# Interface variants of a nanobody against a bacterial FeoA-like protein

Target, a bacterial ferrous iron transporter FeoA-like domain-containing protein: MVPLEFLRAGEWAEVEQVVGDGDWVHRMAELGLRTGCKLQMLRPGSPCMLAVGATKLCLRCDDCGQVLVRPVSDRVRM

Starting nanobody (VHH): QVQLQESGGGLVQAGGSLRLSCAASERLSDIYFEGWYRQAPGKEREFVATIRRNGRLYYADSVKGRFTISRDNAKNTVYLQMNSLKPEDTAVYYCAAFLERSGRWRPYWGQGTQVTVSS

A model of the two together, with the target as the first chain:
Amino acid sequence: MVPLEFLRAGEWAEVEQVVGDGDWVHRMAELGLRTGCKLQMLRPGSPCMLAVGATKLCLRCDDCGQVLVRPVSDRVRM
Amino acid sequence: QVQLQESGGGLVQAGGSLRLSCAASERLSDIYFEGWYRQAPGKEREFVATIRRNGRLYYADSVKGRFTISRDNAKNTVYLQMNSLKPEDTAVYYCAAFLERSGRWRPYWGQGTQVTVSS
């Protein structure tokens, strides 16, 4: 697993763990950032822009927690 | 060329302590240390600890109360104090960092330092 910040533009990943204060973790889960969620990095940086389902999210990567992901693009079956 | 160098690993008996350090090979004002990860043989890399830019600290449940991450901004160095070590802590420990340049984020992993905890 890697930090969300390690994704490049266009890269897909699956959320493995969200680490942080309880209120922050709950808020991330309400936005769809929870274990098993698939996301795409649209624009890396701080803030970053993510595609989560049908929604685009703007996050500051240096907020009160960390989103740990597994990049799926490293496992392209083709 | 930027290199991250971990140090402080070694062989220790269960219940012992080690302090890991991670520093860039040269001083870089743009480097941001993220935290520590570890990989045991035949397992995937797992999260150990992170220090956020605002100074907040988070730990994996398996190390809470035993490990402490800290940062010395003047030395551009991050540390992992590991106390009450268990054989389950045996792994290669990696530090993670970013280099920010011209709107681009470039991730770095350290080379890793071996920690072996004997029973």

Residues were numbered sequentially along each chain, not by an antibody scheme. The target site combined a nonpolar patch (Val2, Pro3 and the helical Phe6), a strand surface (Val19, Gln66, Leu68 and Arg70), and loops bearing Asp21, Gly45, Ser46 and the acidic stretch from Cys61 to Cys64. At the start, the binder's CDR2 faced the acidic loops, CDR3 covered Phe6, and framework residues lay across the nonpolar patch and strands.

All structures and outcomes here were computed predictions, not measurements. Each mutant was ranked against the working design, the best sequence up to that point.

## CDR2 and its neighbours

Predicted affinity following the swap of binder arginine 52 to tyrosine turned out far lower. Arg52, in CDR2, had formed a salt bridge with target Glu5 and hydrogen bonds to the backbone of Cys61 and Gly65. The mutant could not be placed reliably, probably because a rigid, neutral ring could not replace a flexible, charged hydrogen-bond donor.

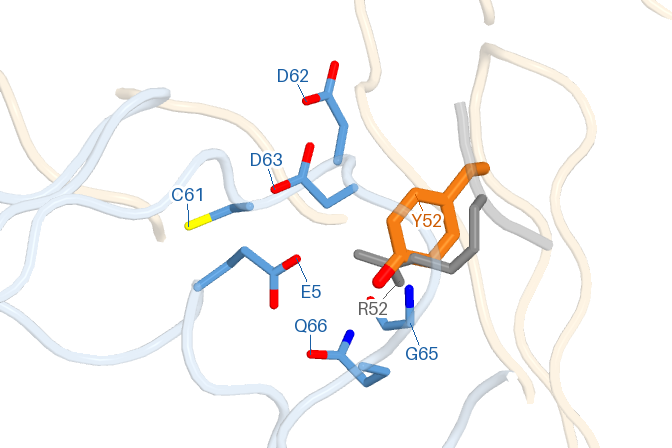
Arginine 52 (gray) to tyrosine (orange), overlaid on the earlier pose, with target Glu5, Cys61 and Gly65 in blue. Throughout, dashed lines are the polar contacts of just the one model drawn; only those that persist from model to model count as bonds in the text.

Modelled binding after swapping glutamate 34 to isoleucine, threonine 50 to isoleucine and tryptophan 105 to threonine was much weaker. Glu34 in CDR1 had touched target Pro3 and hydrogen-bonded to Gln66, which Thr50 in CDR2 only grazed. Trp105 in CDR3 had rested on target Gly45 and Ser46. No dependable complex emerged, and the loss of polar groups could not be separated from the loss of the large ring.

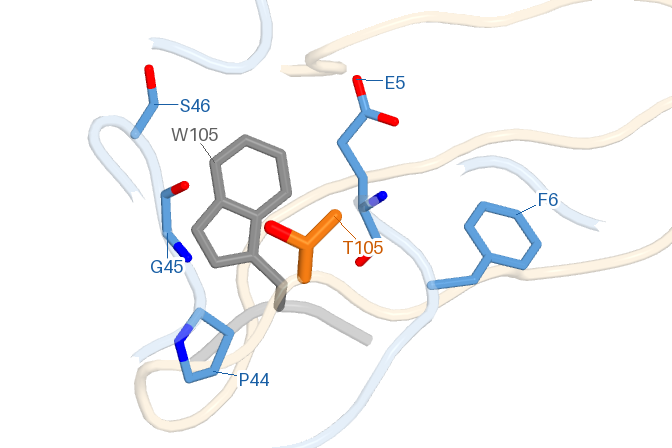
Tryptophan 105 to threonine, overlaid on the earlier pose, with target Pro44, Gly45 and Ser46.

Changing tyrosine 58 to arginine was a probable severe impairment. This CDR2 tyrosine had lain against target Val19, Gly20, Cys64 and Gly65, hydrogen-bonding to Asp21 and the Cys64 backbone. Arginine might have paired with Asp21, but it gave no trustworthy pose, suggesting that the ring's fit mattered more than complementary charge.

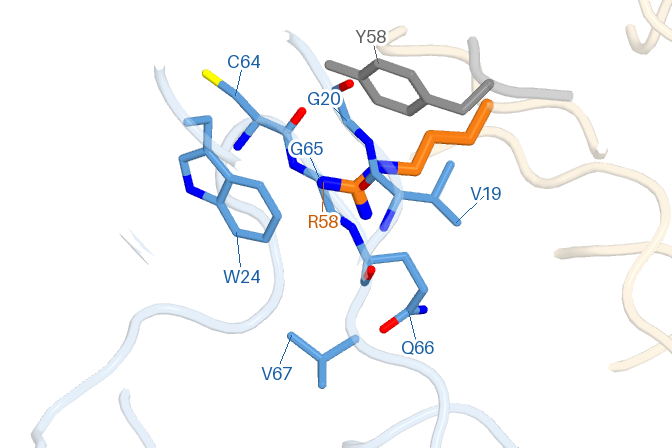
Tyrosine 58 to arginine, overlaid on the earlier pose, with target Val19, Gly20 and Cys64.

Computed affinity following arginine 53 to proline, tyrosine 58 to leucine and phenylalanine 98 to tyrosine came out lower. In CDR2, Pro53 gave up a salt bridge with target Asp62 and touched Phe6 instead, while Leu58 met target Gly65 and Gln66 without the tyrosine's hydrogen bonds. In CDR3, Tyr98 kept target Phe6, added Val2 and Pro3, and bonded to the Met1 backbone. The polar losses may have outweighed these gains, although no swap was isolated.

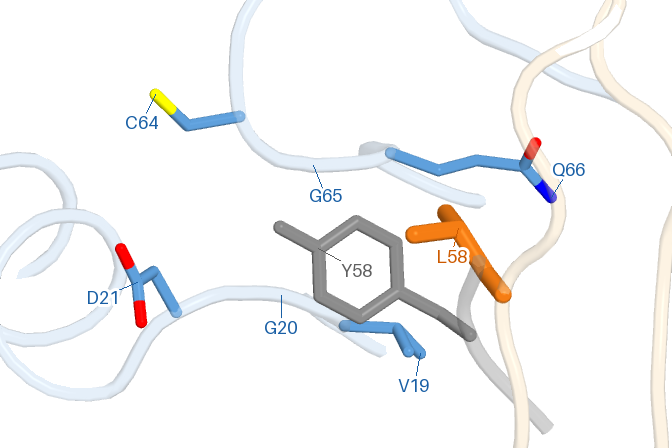
Tyrosine 58 to leucine, with target Asp21, Gly65 and Gln66.

## Around target Phe6 and Asp21

Binding after proline 107 to asparagine was predicted to be far weaker. The CDR3 proline had sat against target Phe6, and the mutant had no well-defined placement. A polar, more flexible residue plausibly cost both the nonpolar contact and the loop's shape.

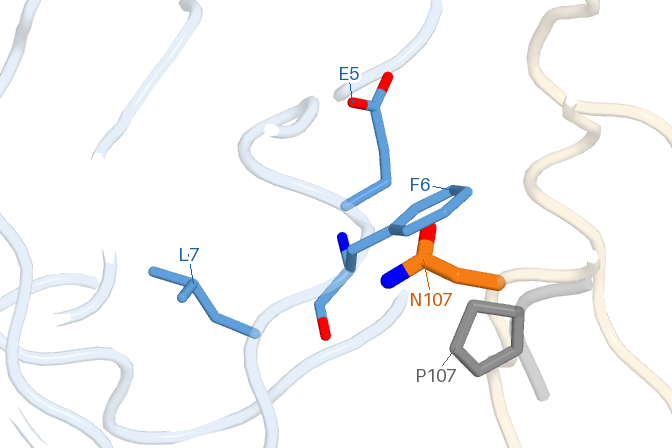
Proline 107 to asparagine, overlaid on the earlier pose, with target Glu5, Phe6 and Leu7.

Swapping tyrosine 58 to aspartate was expected to impair binding greatly. Again no reliable complex was obtained. Aspartate was probably too short to cover target Val19 and Gly20, and would have brought a negative charge toward Asp21.

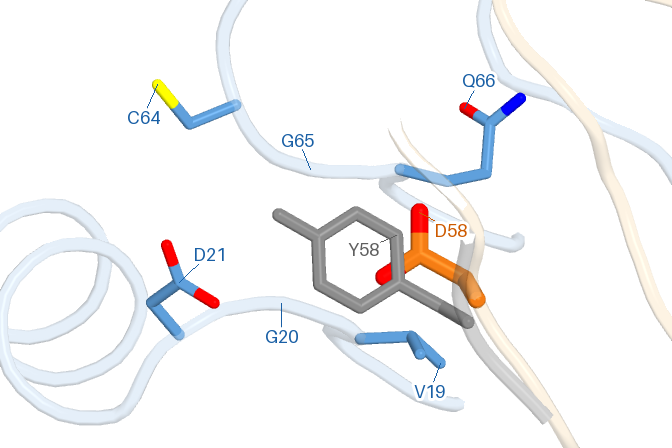
Tyrosine 58 to aspartate, overlaid on the earlier pose, with target Val19, Gly20 and Asp21.

Modelled affinity following alanine 96 to valine turned out lower. Either residue at this CDR3 position touched target Phe6, but with valine the binder's framework Tyr37 lost contact with target Leu68. The branched side chain may have crowded a snug space and shifted the surrounding packing.

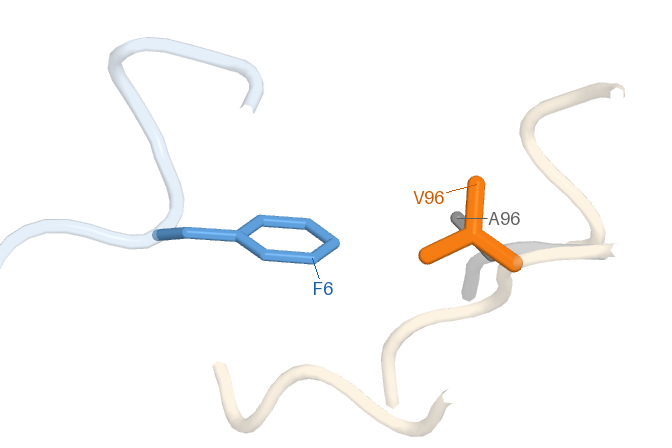
Alanine 96 to valine, with target Phe6.

## CDR2 at the acidic loop

Predicted binding after asparagine 54 to serine was stronger. Asn54 had only brushed target Asp62, Asp63 and Cys64, whereas Ser54 settled against Asp63, perhaps allowing a closer fit between the loops. This mutant became the working design.

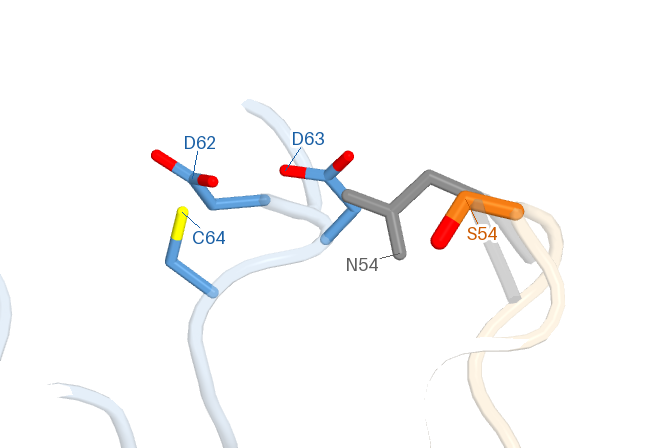
Asparagine 54 to serine, with target Asp62, Asp63 and Cys64.

Changing the new serine 54 to phenylalanine was a probable impairment. Phe54 still lay against target Asp63, and its backbone gained a hydrogen bond to that residue, as did those of binder Gly55 and Arg56. These contacts did not explain the decline. Ser54 was retained.

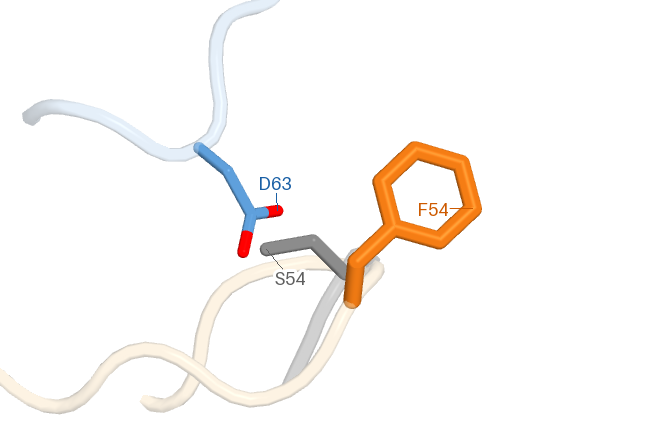
Serine 54 to phenylalanine, with target Asp63.

Computed affinity following arginine 52 to tyrosine, tyrosine 58 to glycine and proline 107 to alanine was far lower. In the working design, Arg52 leaned on target Asp63 and bonded to the Gly65 backbone, Tyr58 spanned from Val19 to the acidic loop, and Pro107 met Phe6. The mutant could not be positioned with confidence, as with the position 52 swap alone, so the cost of the other swaps was unresolved.

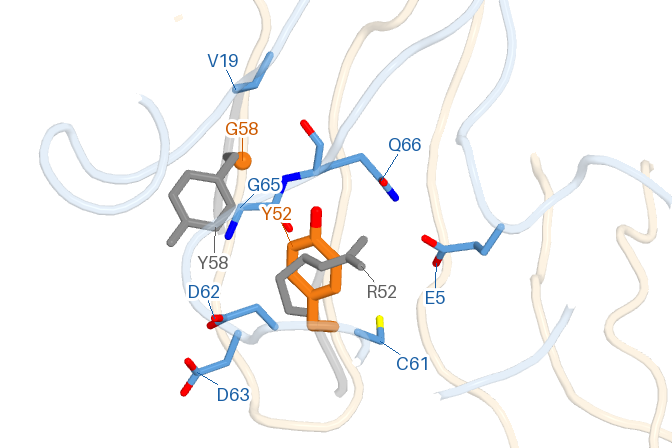
Arginine 52 to tyrosine and tyrosine 58 to glycine, overlaid on the earlier pose, with target Val19, Asp63 and Gly65.

## CDR1 and the adjoining loops

Binding after phenylalanine 33 to isoleucine was modelled as weaker. Neither side chain at this CDR1 position touched the target consistently, so direct contacts offered no explanation.

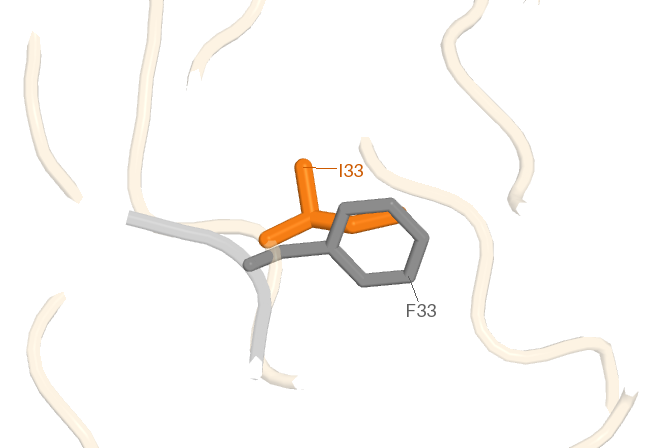
Phenylalanine 33 to isoleucine, with no target residue near enough to be drawn.

Together, arginine 52 to tryptophan, serine 54 to glycine and alanine 96 to serine were a probable major impairment. The binder adopted a different pose, with Trp52 against target Gln66 and Leu68 instead of Asp63 and Gly65. Gly54 lost target Asp63, and Ser96 left Phe6 and only skimmed Met1. Removing Arg52 may have released the acidic loop, but the effects could not be separated.

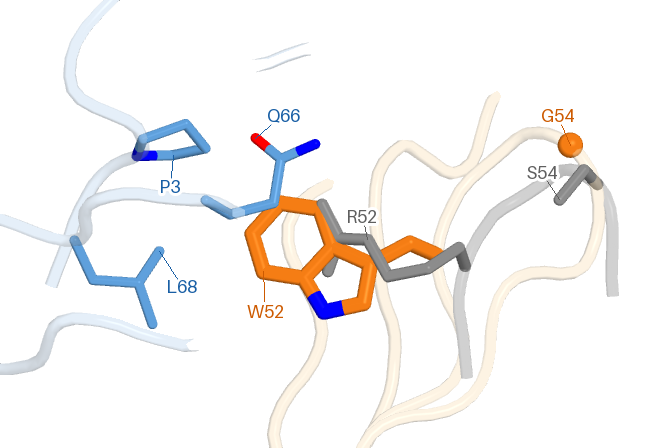
Arginine 52 to tryptophan and serine 54 to glycine, with the old binder overlaid on the new pose beside target Pro3, Gln66 and Leu68.

Predicted affinity following glutamate 34 to isoleucine, arginine 56 to lysine and tyrosine 58 to asparagine turned out much lower. Ile34 lost target Pro3 and Gln66, Lys56 kept the Asp21 salt bridge and touched Cys64, and Asn58 retained only Val19. Binder Tyr32 and Phe47 gained hydrogen bonds to the target backbone, while Tyr37 and Trp109 parted from target Leu68 and Pro3, respectively. Given the earlier mutants, losing the Tyr58 ring likely contributed.

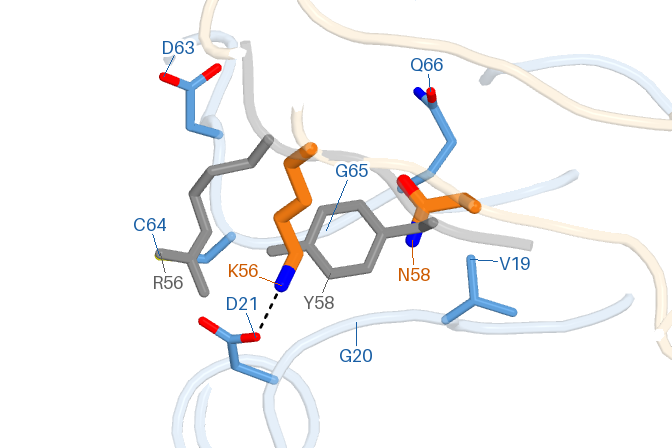
Tyrosine 58 to asparagine and arginine 56 to lysine, with target Val19, Asp21 and Cys64.

Computed binding after arginine 56 to lysine alone was weaker. The salt bridge from this CDR2 position to target Asp21 survived, but binder Arg52 shifted its packing from target Asp63 to Gly65. Charge alone seemed insufficient, and arginine's longer reach and flat head may have helped position the loop.

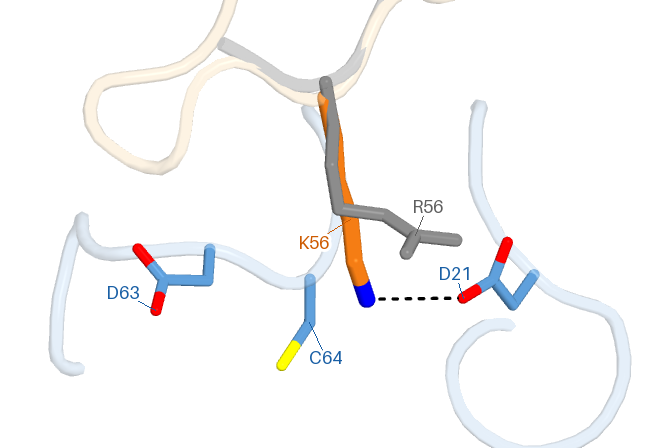
Arginine 56 to lysine, with target Asp21, Asp63 and Cys64.

Swapping arginine 52 to histidine was expected to impair binding severely. No credible pose replaced the one in which Arg52 met target Asp63 and Gly65. Histidine, shorter and mostly neutral, presumably could not supply arginine's reach and charge any more than tyrosine could.

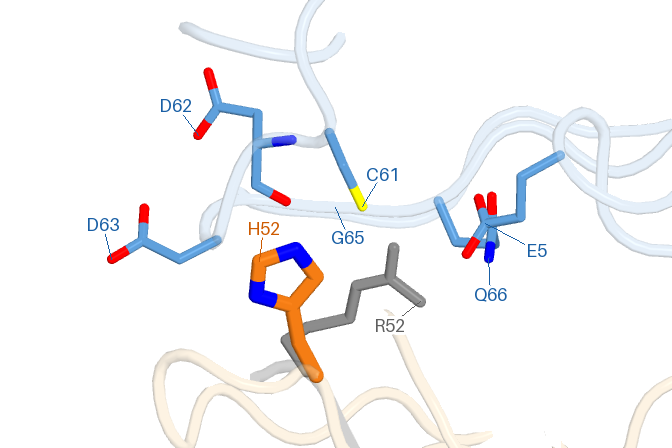
Arginine 52 to histidine, overlaid on the earlier pose, with target Glu5, Asp63 and Gly65.

Modelled affinity following phenylalanine 33 to isoleucine, glutamate 34 to isoleucine and phenylalanine 98 to tyrosine came out higher. Ile33 now nestled against target Pro3, Glu5 and Phe6, although Ile34 gave up Pro3 and Gln66. Tyr98 kept target Phe6, added Glu5 and hydrogen-bonded to the Gly45 backbone. In the framework, Tyr37 traded target Leu68 for Val2 and Phe6, and Phe47 bonded backbone to backbone with target Met1. Binder Arg52 and Tyr58 lost their packing against Asp63 and Gly20, respectively.

Each swap had appeared in a lower-ranked mutant, and Ile33 had been unfavourable alone, so the gain probably came from a joint repacking around the target's N-terminal patch. All three were carried forward.

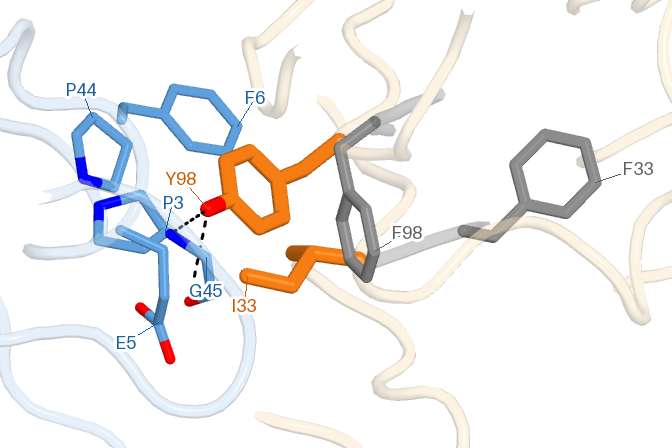
Phenylalanine 98 to tyrosine and phenylalanine 33 to isoleucine, with target Pro3, Glu5, Phe6 and Gly45.

## Contacts with target Asp63 and Phe6

Predicted binding after serine 54 to phenylalanine, made in this new background, was stronger. Ser54 had by then been hydrogen-bonded to the backbone of target Asp62, whereas Phe54 rested on Asp63 and bonded to it through its own backbone. Binder Tyr32 and Ile33 gained contact with target Cys61, and Phe47 with Gln66, while Arg52 lost a hydrogen bond to Gln66. Because the same swap had been unfavourable earlier, its value appeared to depend on how the other loops seated the binder. Phe54 joined the working design.

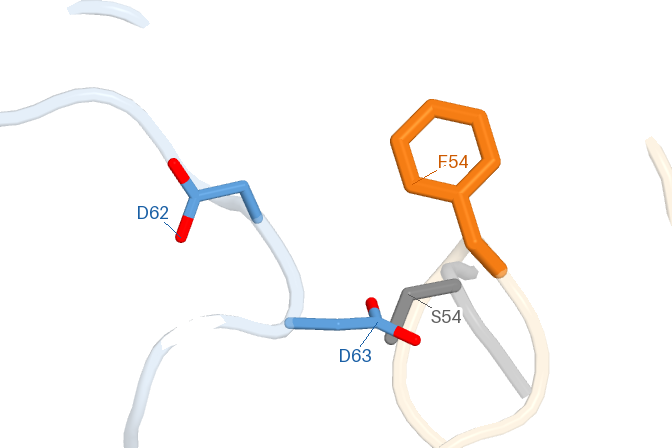
Serine 54 to phenylalanine, with target Asp62 and Asp63.

Changing proline 107 to leucine was a probable large impairment. Leu107 still touched target Phe6, but binder Ile33 lost Pro3 and Cys61, and Tyr32 exchanged target Cys61 for hydrogen bonds to Ser46 and Asp62. With both asparagine and leucine disfavoured, proline's compact, constrained ring seemed to matter beyond its nonpolar character.

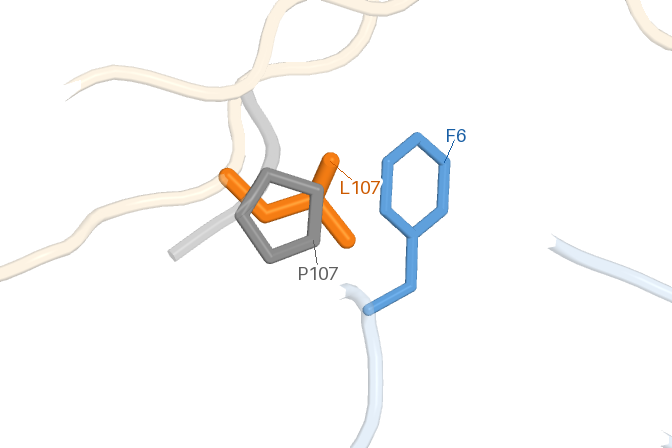
Proline 107 to leucine, with target Phe6.

## The whole interface

The best design carried phenylalanine 33 to isoleucine, glutamate 34 to isoleucine, asparagine 54 to phenylalanine and phenylalanine 98 to tyrosine. It ranked far above the start, with a confidently predicted interface.

Final nanobody: QVQLQESGGGLVQAGGSLRLSCAASERLSDIYIIGWYRQAPGKEREFVATIRRFGRLYYADSVKGRFTISRDNAKNTVYLQMNSLKPEDTAVYYCAAYLERSGRWRPYWGQGTQVTVSS

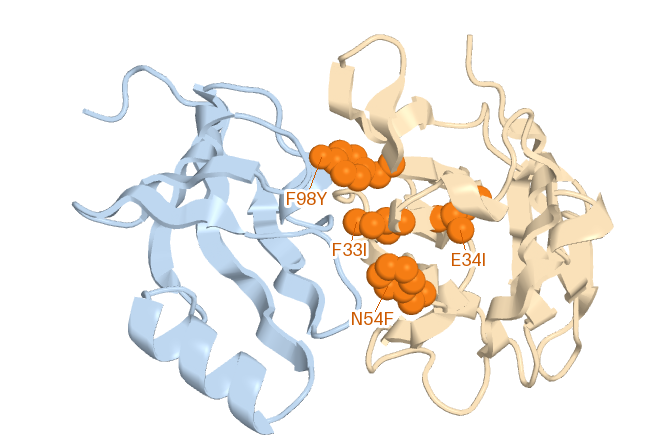
The final complex, with the target pale blue, the binder pale orange and side chains that differ from the start as orange spheres.

At the target's acidic loops, the predictions favoured arginine at binder positions 52 and 56, which finally paired with target Glu5 and Asp21, and tyrosine at 58 against Val19 and Gly65. The CDR2 backbone from residues 53 to 56 held target Asp63. Around target Phe6, they favoured a close, largely nonpolar fit, with a small alanine at 96 and proline at 107 alongside framework Tyr37 and Trp109. Ile33, Ile34 and Tyr98 were favoured as a set, and phenylalanine surpassed serine at 54 only in their company. The predictions argued against aromatic rings at 52, lysine at 56, valine at 96, and every tested replacement of Tyr58 or Pro107, even where the new side chain preserved a charge or a nonpolar contact.